Student: The target is the AbiEi antitoxin C-terminal domain-containing protein from Micrococcales.

Target sequence: MTPFPLIDGFAEPELQAIRLDGESYLLGDATVPLDIADSPAVRVAAVSDRRSRRLIAAGETAAWVWGASWRVPRRPEYLVELSARWRPAPGDEIDVRESIVHPDDVVRFGTGAVTTPLRTVIDLARFRAEFGPKEAGLVRALARLGAFDADRVIETMDRGRNLAGKRMAADRVRAALAAQPELTR

Starting minibinder sequence: SEILKQFEEIVKKFSPELQKKLRELLKEFKEEVKKSSKEEFLKILRKFSDKLYKAHKEAGESNFSKFQVVQFQLQRTFETDPDYKSFLD

Predicted starting complex, target first:
Amino acid sequence: MTPFPLIDGFAEPELQAIRLDGESYLLGDATVPLDIADSPAVRVAAVSDRRSRRLIAAGETAAWVWGASWRVPRRPEYLVELSARWRPAPGDEIDVRESIVHPDDVVRFGTGAVTTPLRTVIDLARFRAEFGPKEAGLVRALARLGAFDADRVIETMDRGRNLAGKRMAADRVRAALAAQPELTR
Amino acid sequence: SEILKQFEEIVKKFSPELQKKLRELLKEFKEEVKKSSKEEFLKILRKFSDKLYKAHKEAGESNFSKFQVVQFQLQRTFETDPDYKSFLD
Repeated sequence: MTPFPLIDGFAEPELQAIRLDGESYLLGDATVPLDIADSPAVRVAAVSDRRSRRLIAAGETAAWVWGASWRVPRRPEYLVELSARWRPAPGDEIDVRESIVHPDDVVRFGTGAVTTPLRTVIDLARFRAEFGPKEAGLVRALARLGAFDADRVIETMDRGRNLAGKRMAADRVRAALAAQPELTR
Repeated sequence: SEILKQFEEIVKKFSPELQKKLRELLKEFKEEVKKSSKEEFLKILRKFSDKLYKAHKEAGESNFSKFQVVQFQLQRTFETDPDYKSFLD
């Protein structure tokens, strides 16, 4: 069970009726009681509900959790630790990547978990095949929210031995953050 | 303030040496914010974040990520609240 009571167990027409009664609001695909404010904790609950505790919200899903993106991805993205023996359920519409995960890469809210803004930037910069204005905007927003600059991202990647795509990711991050002076210090 | 209470709840979970350092950094941060203009706030917040990060690294402790909620709330308050310095109380 999540640490926040999400309104579930209803078909979508019933959820819409509950929202129209003014007792709840929509957050991603979750219906949330009005007395629970929008926050990273509630957002991670929304994307982690009824899923394995081994899944860590990541990539654009993590960007949404932190408020760097205004729209939850259609297919939620997760990491799972290499040592975890996680197996997908048939019919899941999620993307999962096995990865080395350091404790400082993750923030936990009850049973839900999300990568930090810093780790999220690293993952976006390393793993997105296309890195255009959308991805650069996510990087800028995450860096603001996490209060870090490009140098900290690059320093953090340099501590990880043999990271695939490290040079490309560094170039992407430097370019994205050079466009906002308050973020480039 | 609720933000400062959350900071202290996080701090209590670390070693006594780190706790002392983190409280010193908070005190310094609060003084800088009191004296600052609005235009300086994000720079001061960035500096505070870097000092917290460095203190954790030097202590060899994990769980720096626990401060992400506090940093998020400070950033959010600054962006949305004309009375953003009220957290100092």

Tutor: All the structures and binding changes here are computed predictions, not measurements.

Student: In the first trial, does the binder mutation F72R leave affinity intact?

Tutor: No, predicted affinity drops sharply. F72, on the binder's helix 4, rests against the target's P40, W66 and L145, and with arginine there is no reliable bound pose. The likely reason is that this hydrophobic patch accommodates an aromatic ring much better than a charge.

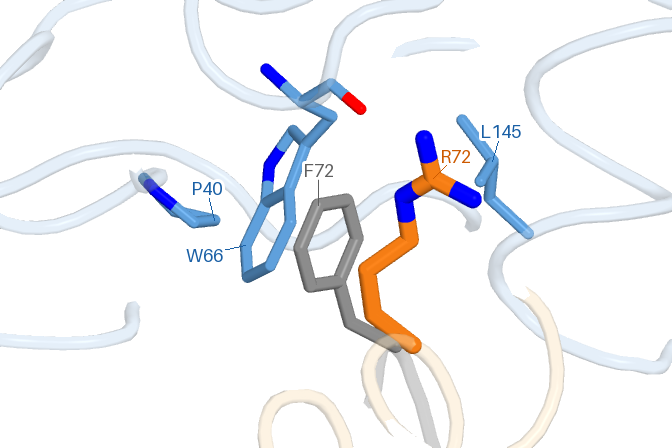
F72R overlaid on the earlier pose, with the old side chain gray, the new one orange, and target residues P40, W66 and L145 blue. Dashes in these pictures mark polar contacts in a single prediction; only those that persist from model to model count as bonds in the text.

Student: What is your best estimate of whether L45F strengthens, weakens or preserves binding?

Tutor: It weakens it, by this estimate. L45, on the binder's helix 3, only grazes the target's A147, and the variant cannot be placed with confidence. The ring may be too bulky, though so light a contact explains little.

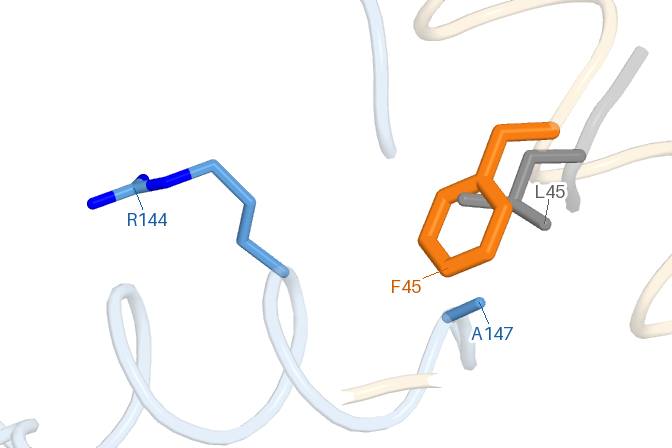
L45F beside target residues R144 and A147.

Student: True or false: relative to the parent sequence, F64Y with Q68E would favor binding.

Tutor: False; the pair is predicted to disfavor it strongly. On helix 4, the binder's F64 backbone hydrogen-bonds to the target's D104, while Q68 lies against the target's V107, T116 and P117. No convincing pose remains. A charge at 68 may be costly to bury, but the tyrosine could also be responsible.

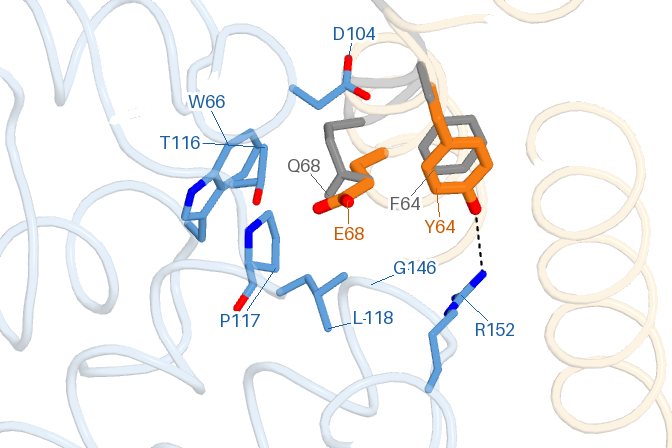
F64Y and Q68E among target residues including D104, T116, P117 and R152.

Student: I wonder whether R46I makes this a weaker binder.

Tutor: Not weaker; much stronger, in fact, in the prediction. On helix 3, the arginine touches the target's A147, F148 and L183, whereas isoleucine meets A147, F148, D149 and E182. The binder's L42 also settles against the target's R144 and E182, and its L45 against the target's A147. A compact hydrophobic residue may help seat the helix in this background. This becomes the parent sequence.

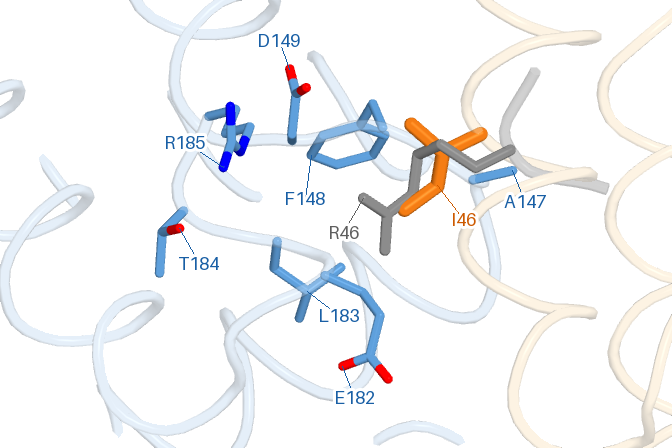
R46I with target residues including A147, F148, D149, E182 and L183.

Student: Does R76G leave affinity intact?

Tutor: No, modelled affinity drops. R76, on the binder's helix 4, merely brushes the target's D38, and glycine makes no lasting contact. That hardly explains the loss; glycine's flexibility may destabilize the helix.

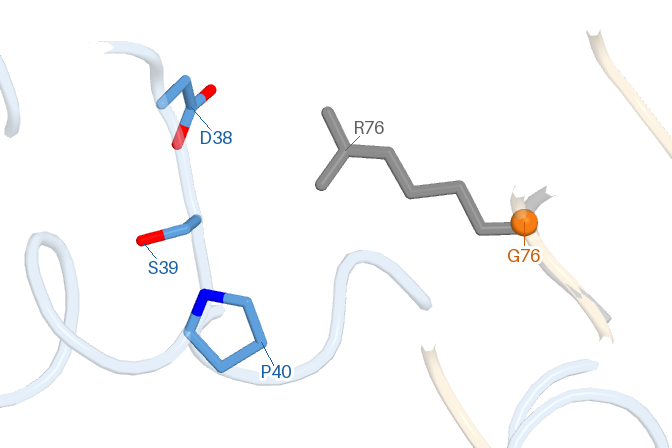
R76G near target residues D38, S39 and P40.

Student: Would you estimate that S49H with Y53L strengthens, weakens or preserves binding?

Tutor: It weakens it greatly, by this estimate. Both sit on the binder's helix 3. S49 nestles against the target's A147 and hydrogen-bonds to its backbone and to R152. Y53 lies on the target's R152 and hydrogen-bonds to R159. The variant has no dependable pose, perhaps because histidine crowds a tight spot, leucine cannot replace the tyrosine's contacts, or both.

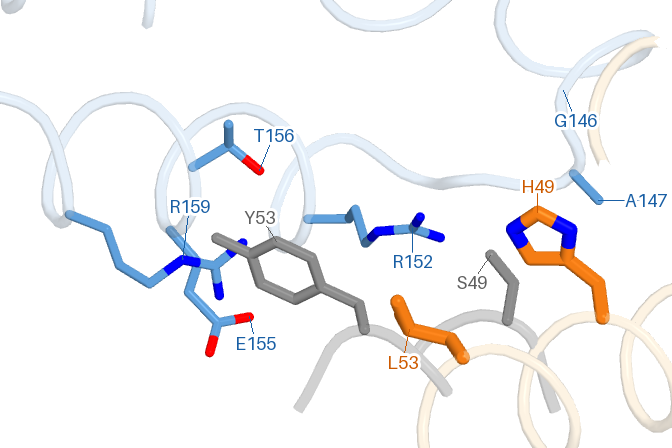
S49H and Y53L with target residues including A147, R152 and R159.

Student: True or false: I46L with E79L would favor binding over the parent sequence.

Tutor: False; binding is expected to be far weaker. In the parent sequence, I46 covers the target's A147, F148, D149 and E182, and E79, on helix 4, forms a salt bridge with the target's R144. The variant finds no clear placement. Leucine cannot make that bridge, a plausible cost, but the altered shape at 46 may matter too.

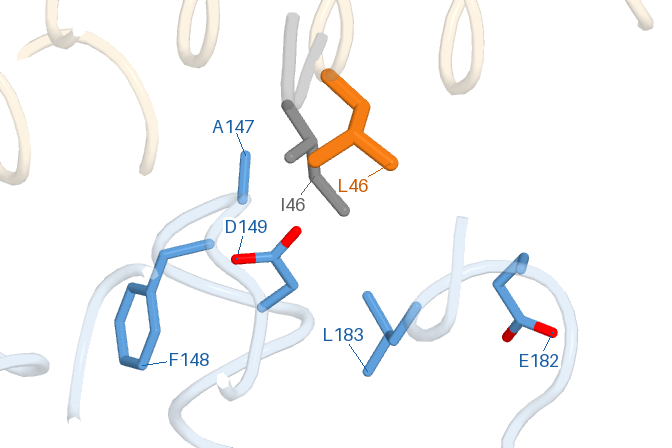
I46L with target residues A147, F148, D149, E182 and L183.

Student: Can you tell me if D50Q with Y53E makes a weaker binder?

Tutor: Yes, a far weaker one, as predicted, with no trustworthy pose. On helix 3, D50 only skims the target's R152 in this parent sequence, while Y53 engages the target's R152 and R159. Glutamate removes the ring and puts negative charge near the target's E155, which could hurt, although this trial does not separate the mutations.

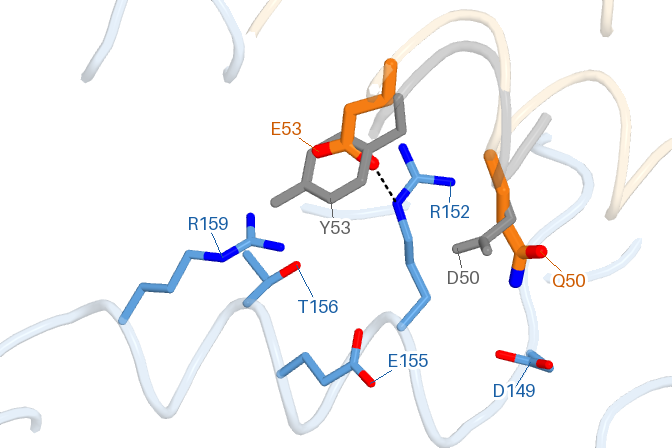
D50Q and Y53E near target residues including R152, E155 and R159.

Student: Is affinity intact after L42Q with V69R?

Tutor: No, computed affinity falls steeply, and the binder sits differently. On helix 3, position 42 trades the target's R144 and E182 for K134. On helix 4, position 69 leaves the target's F109 and just reaches A37. Losing either hydrophobic side chain could undermine the earlier arrangement.

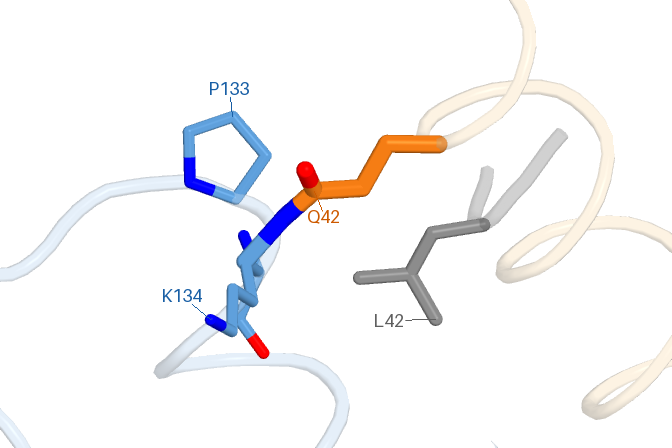
L42Q, with the old binder overlaid on the new pose, near target residues P133 and K134.

Student: What is your estimate for L25A with L42R: does it strengthen, weaken or preserve binding?

Tutor: It strengthens it, by this estimate. Where L42 leans on the target's R144 and E182, arginine hydrogen-bonds to the target's backbone at A143 and F148, although the binder's I46 loses touch with E182. Position 25, on helix 2, has no steady target contact before or after. The new hydrogen bonds may help, but an indirect effect of L25A cannot be excluded. Both mutations join the parent sequence.

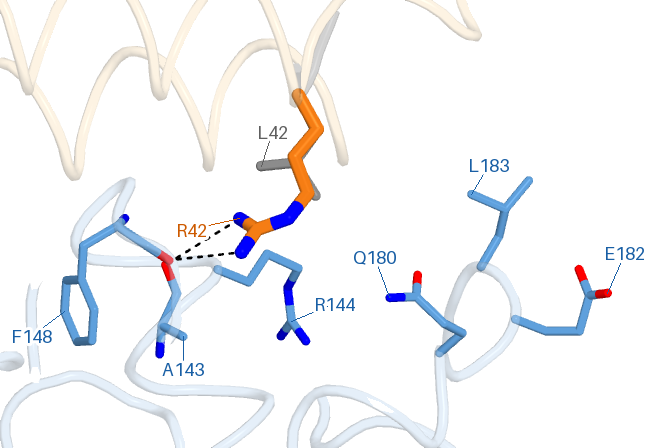
L42R with target residues including A143, R144, F148 and E182.

Student: True or false: Y53N with R76W would favor binding.

Tutor: False; the prediction strongly disfavors it. Asparagine at 53 still touches the target's R152, and neither residue at 76 holds a contact, but the binder's Q68 comes away from the target's V107. These modest changes do not explain so large a loss, though the missing tyrosine ring is again a suspect.

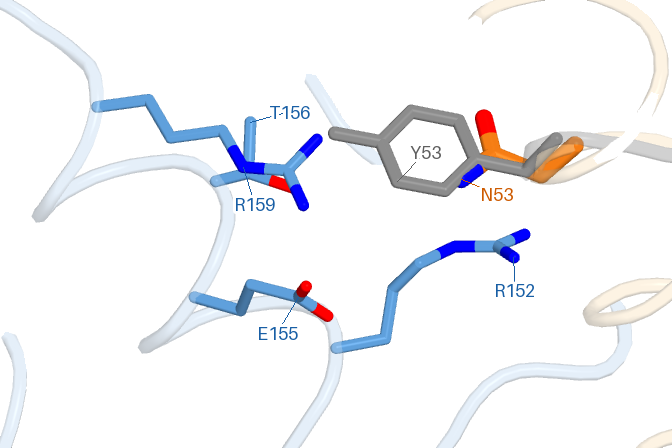
Y53N with target residues R152, E155, T156 and R159.

Student: I wonder if N63G with Q71I weakens the binder.

Tutor: No, it is predicted to bind more strongly. In the loop before helix 4, glycine keeps the backbone hydrogen bond from position 63 to the target's D104. Within that helix, Q71 scarcely reaches the target's L145 and G146, whereas isoleucine fits against G146 and A147, a surface that plausibly suits a nonpolar group. The binder's Y53 also gains contact with the target's E155, and its S65 a hydrogen bond to the target's D104. The mutations share the credit, and both are carried forward.

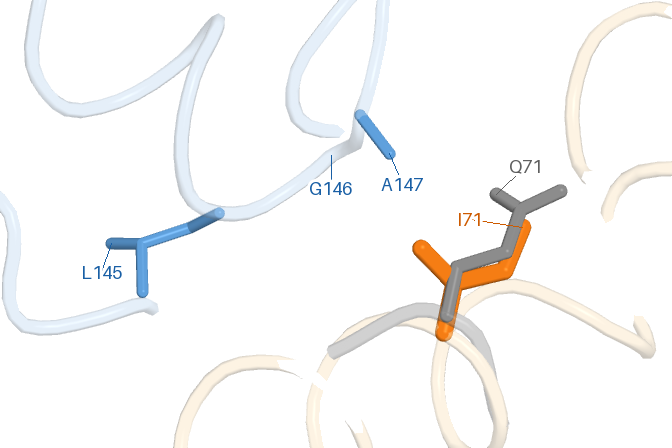
Q71I with target residues L145, G146 and A147.

Student: Does S49H with D50Y leave affinity intact?

Tutor: No, predicted affinity drops a long way. The binder's S49 hydrogen-bonds to the target's A147 and R152, and its D50 forms a salt bridge with that arginine. With the two rings in their place, no credible pose emerges. Crowding would fit both trials containing S49H, though neither tests it alone.

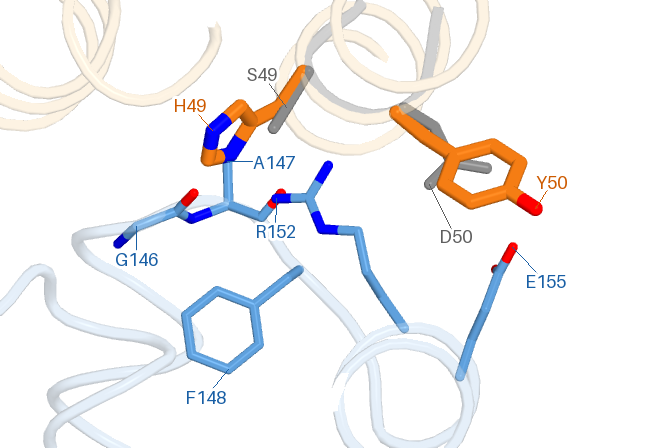
S49H and D50Y overlaid on the earlier pose, with target residues including A147, F148 and R152.

Student: By your estimate, does D50Q alone strengthen, weaken or preserve binding?

Tutor: It roughly preserves it, by this estimate, and the parent sequence stays. The salt bridge to the target's R152 becomes a hydrogen bond, so the charge appears dispensable. That points toward Y53E in the earlier pairing, although the background differs.

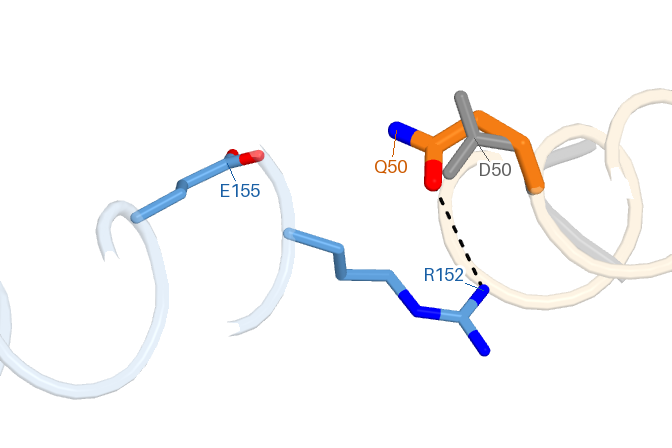
D50Q with target residues R152 and E155.

Student: True or false: D50E with R76S would favor binding.

Tutor: False; predicted binding is about the same, and neither is kept. Glutamate retains the bridge to the target's R152 but approaches its like-charged D149, and either residue at 76 only grazes the target's L145. The binder's S49 loses its hydrogen bonds to R152, its Y53 leaves the target's E155, and its K57 nears the target's R159, all with little apparent net cost.

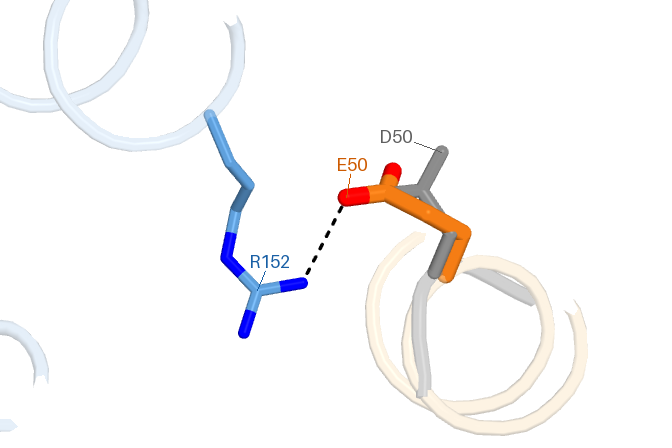
D50E with target residue R152.

Student: Might I46R with F72Y make this a weaker binder?

Tutor: Not weaker, just about equivalent in the prediction, so the parent sequence stands. Tyrosine keeps the ring's contacts with the target's P40, W66 and L145. Arginine, like isoleucine, touches the target's A147 and F148, and it adds D149. Isoleucine's earlier advantage may therefore depend on its neighbors, or the tyrosine may offset its loss.

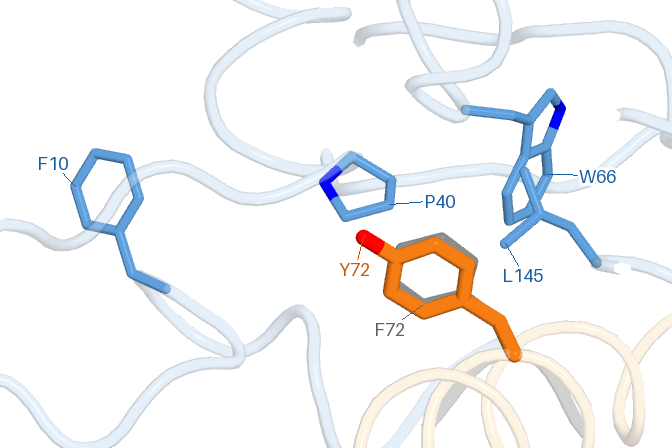
F72Y with target residues F10, P40, W66 and L145.

Student: Which design is best overall?

Tutor: The one carrying L25A, L42R, R46I, N63G and Q71I. Its predicted binding is far better than the starting design's, and its interface is modelled with confidence.

Final sequence: SEILKQFEEIVKKFSPELQKKLREALKEFKEEVKKSSKEEFRKILIKFSDKLYKAHKEAGESGFSKFQVVIFQLQRTFETDPDYKSFLD

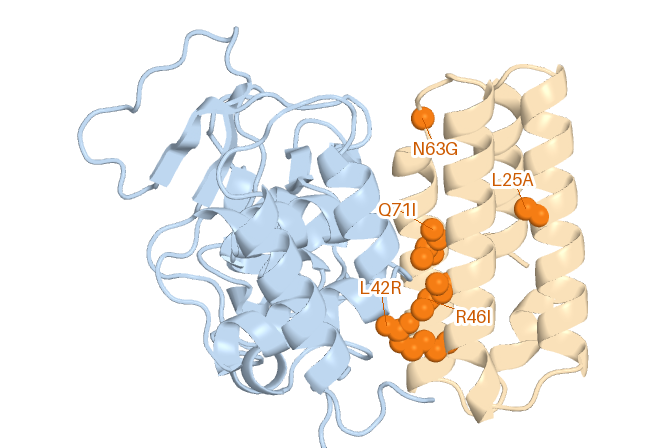
The final complex, with the target pale blue, the binder pale orange, and side chains that differ from the start as orange spheres.

Student: What does this target want from a binder?

Tutor: The predictions favor an interface carried by helices 3 and 4. Helix 4 offers an aromatic ring at 72 to the target's P40, W66 and L145, and nonpolar residues at 69 and 71 to its F109, G146 and A147. Around these, the binder keeps a neutral Q68, hydrogen bonds from positions 63 to 65 to the target's D104, and a glutamate at 79 facing the target's R144.

On helix 3, they favor a small hydrogen-bonding residue at 49 and tyrosine at 53, while 50 accepts aspartate, glutamate or glutamine opposite the target's R152. Isoleucine at 46 and arginine at 42 belong to the favored combination, though the former's benefit may depend on context and the latter is not among the final design's clear contacts.

They disfavor arginine at 72, phenylalanine at 45 and glycine at 76. With less certainty, since these come in pairs, they also argue against bulk at 49, charge at 68 or 69, and losing the ring at 53 or the acid at 79.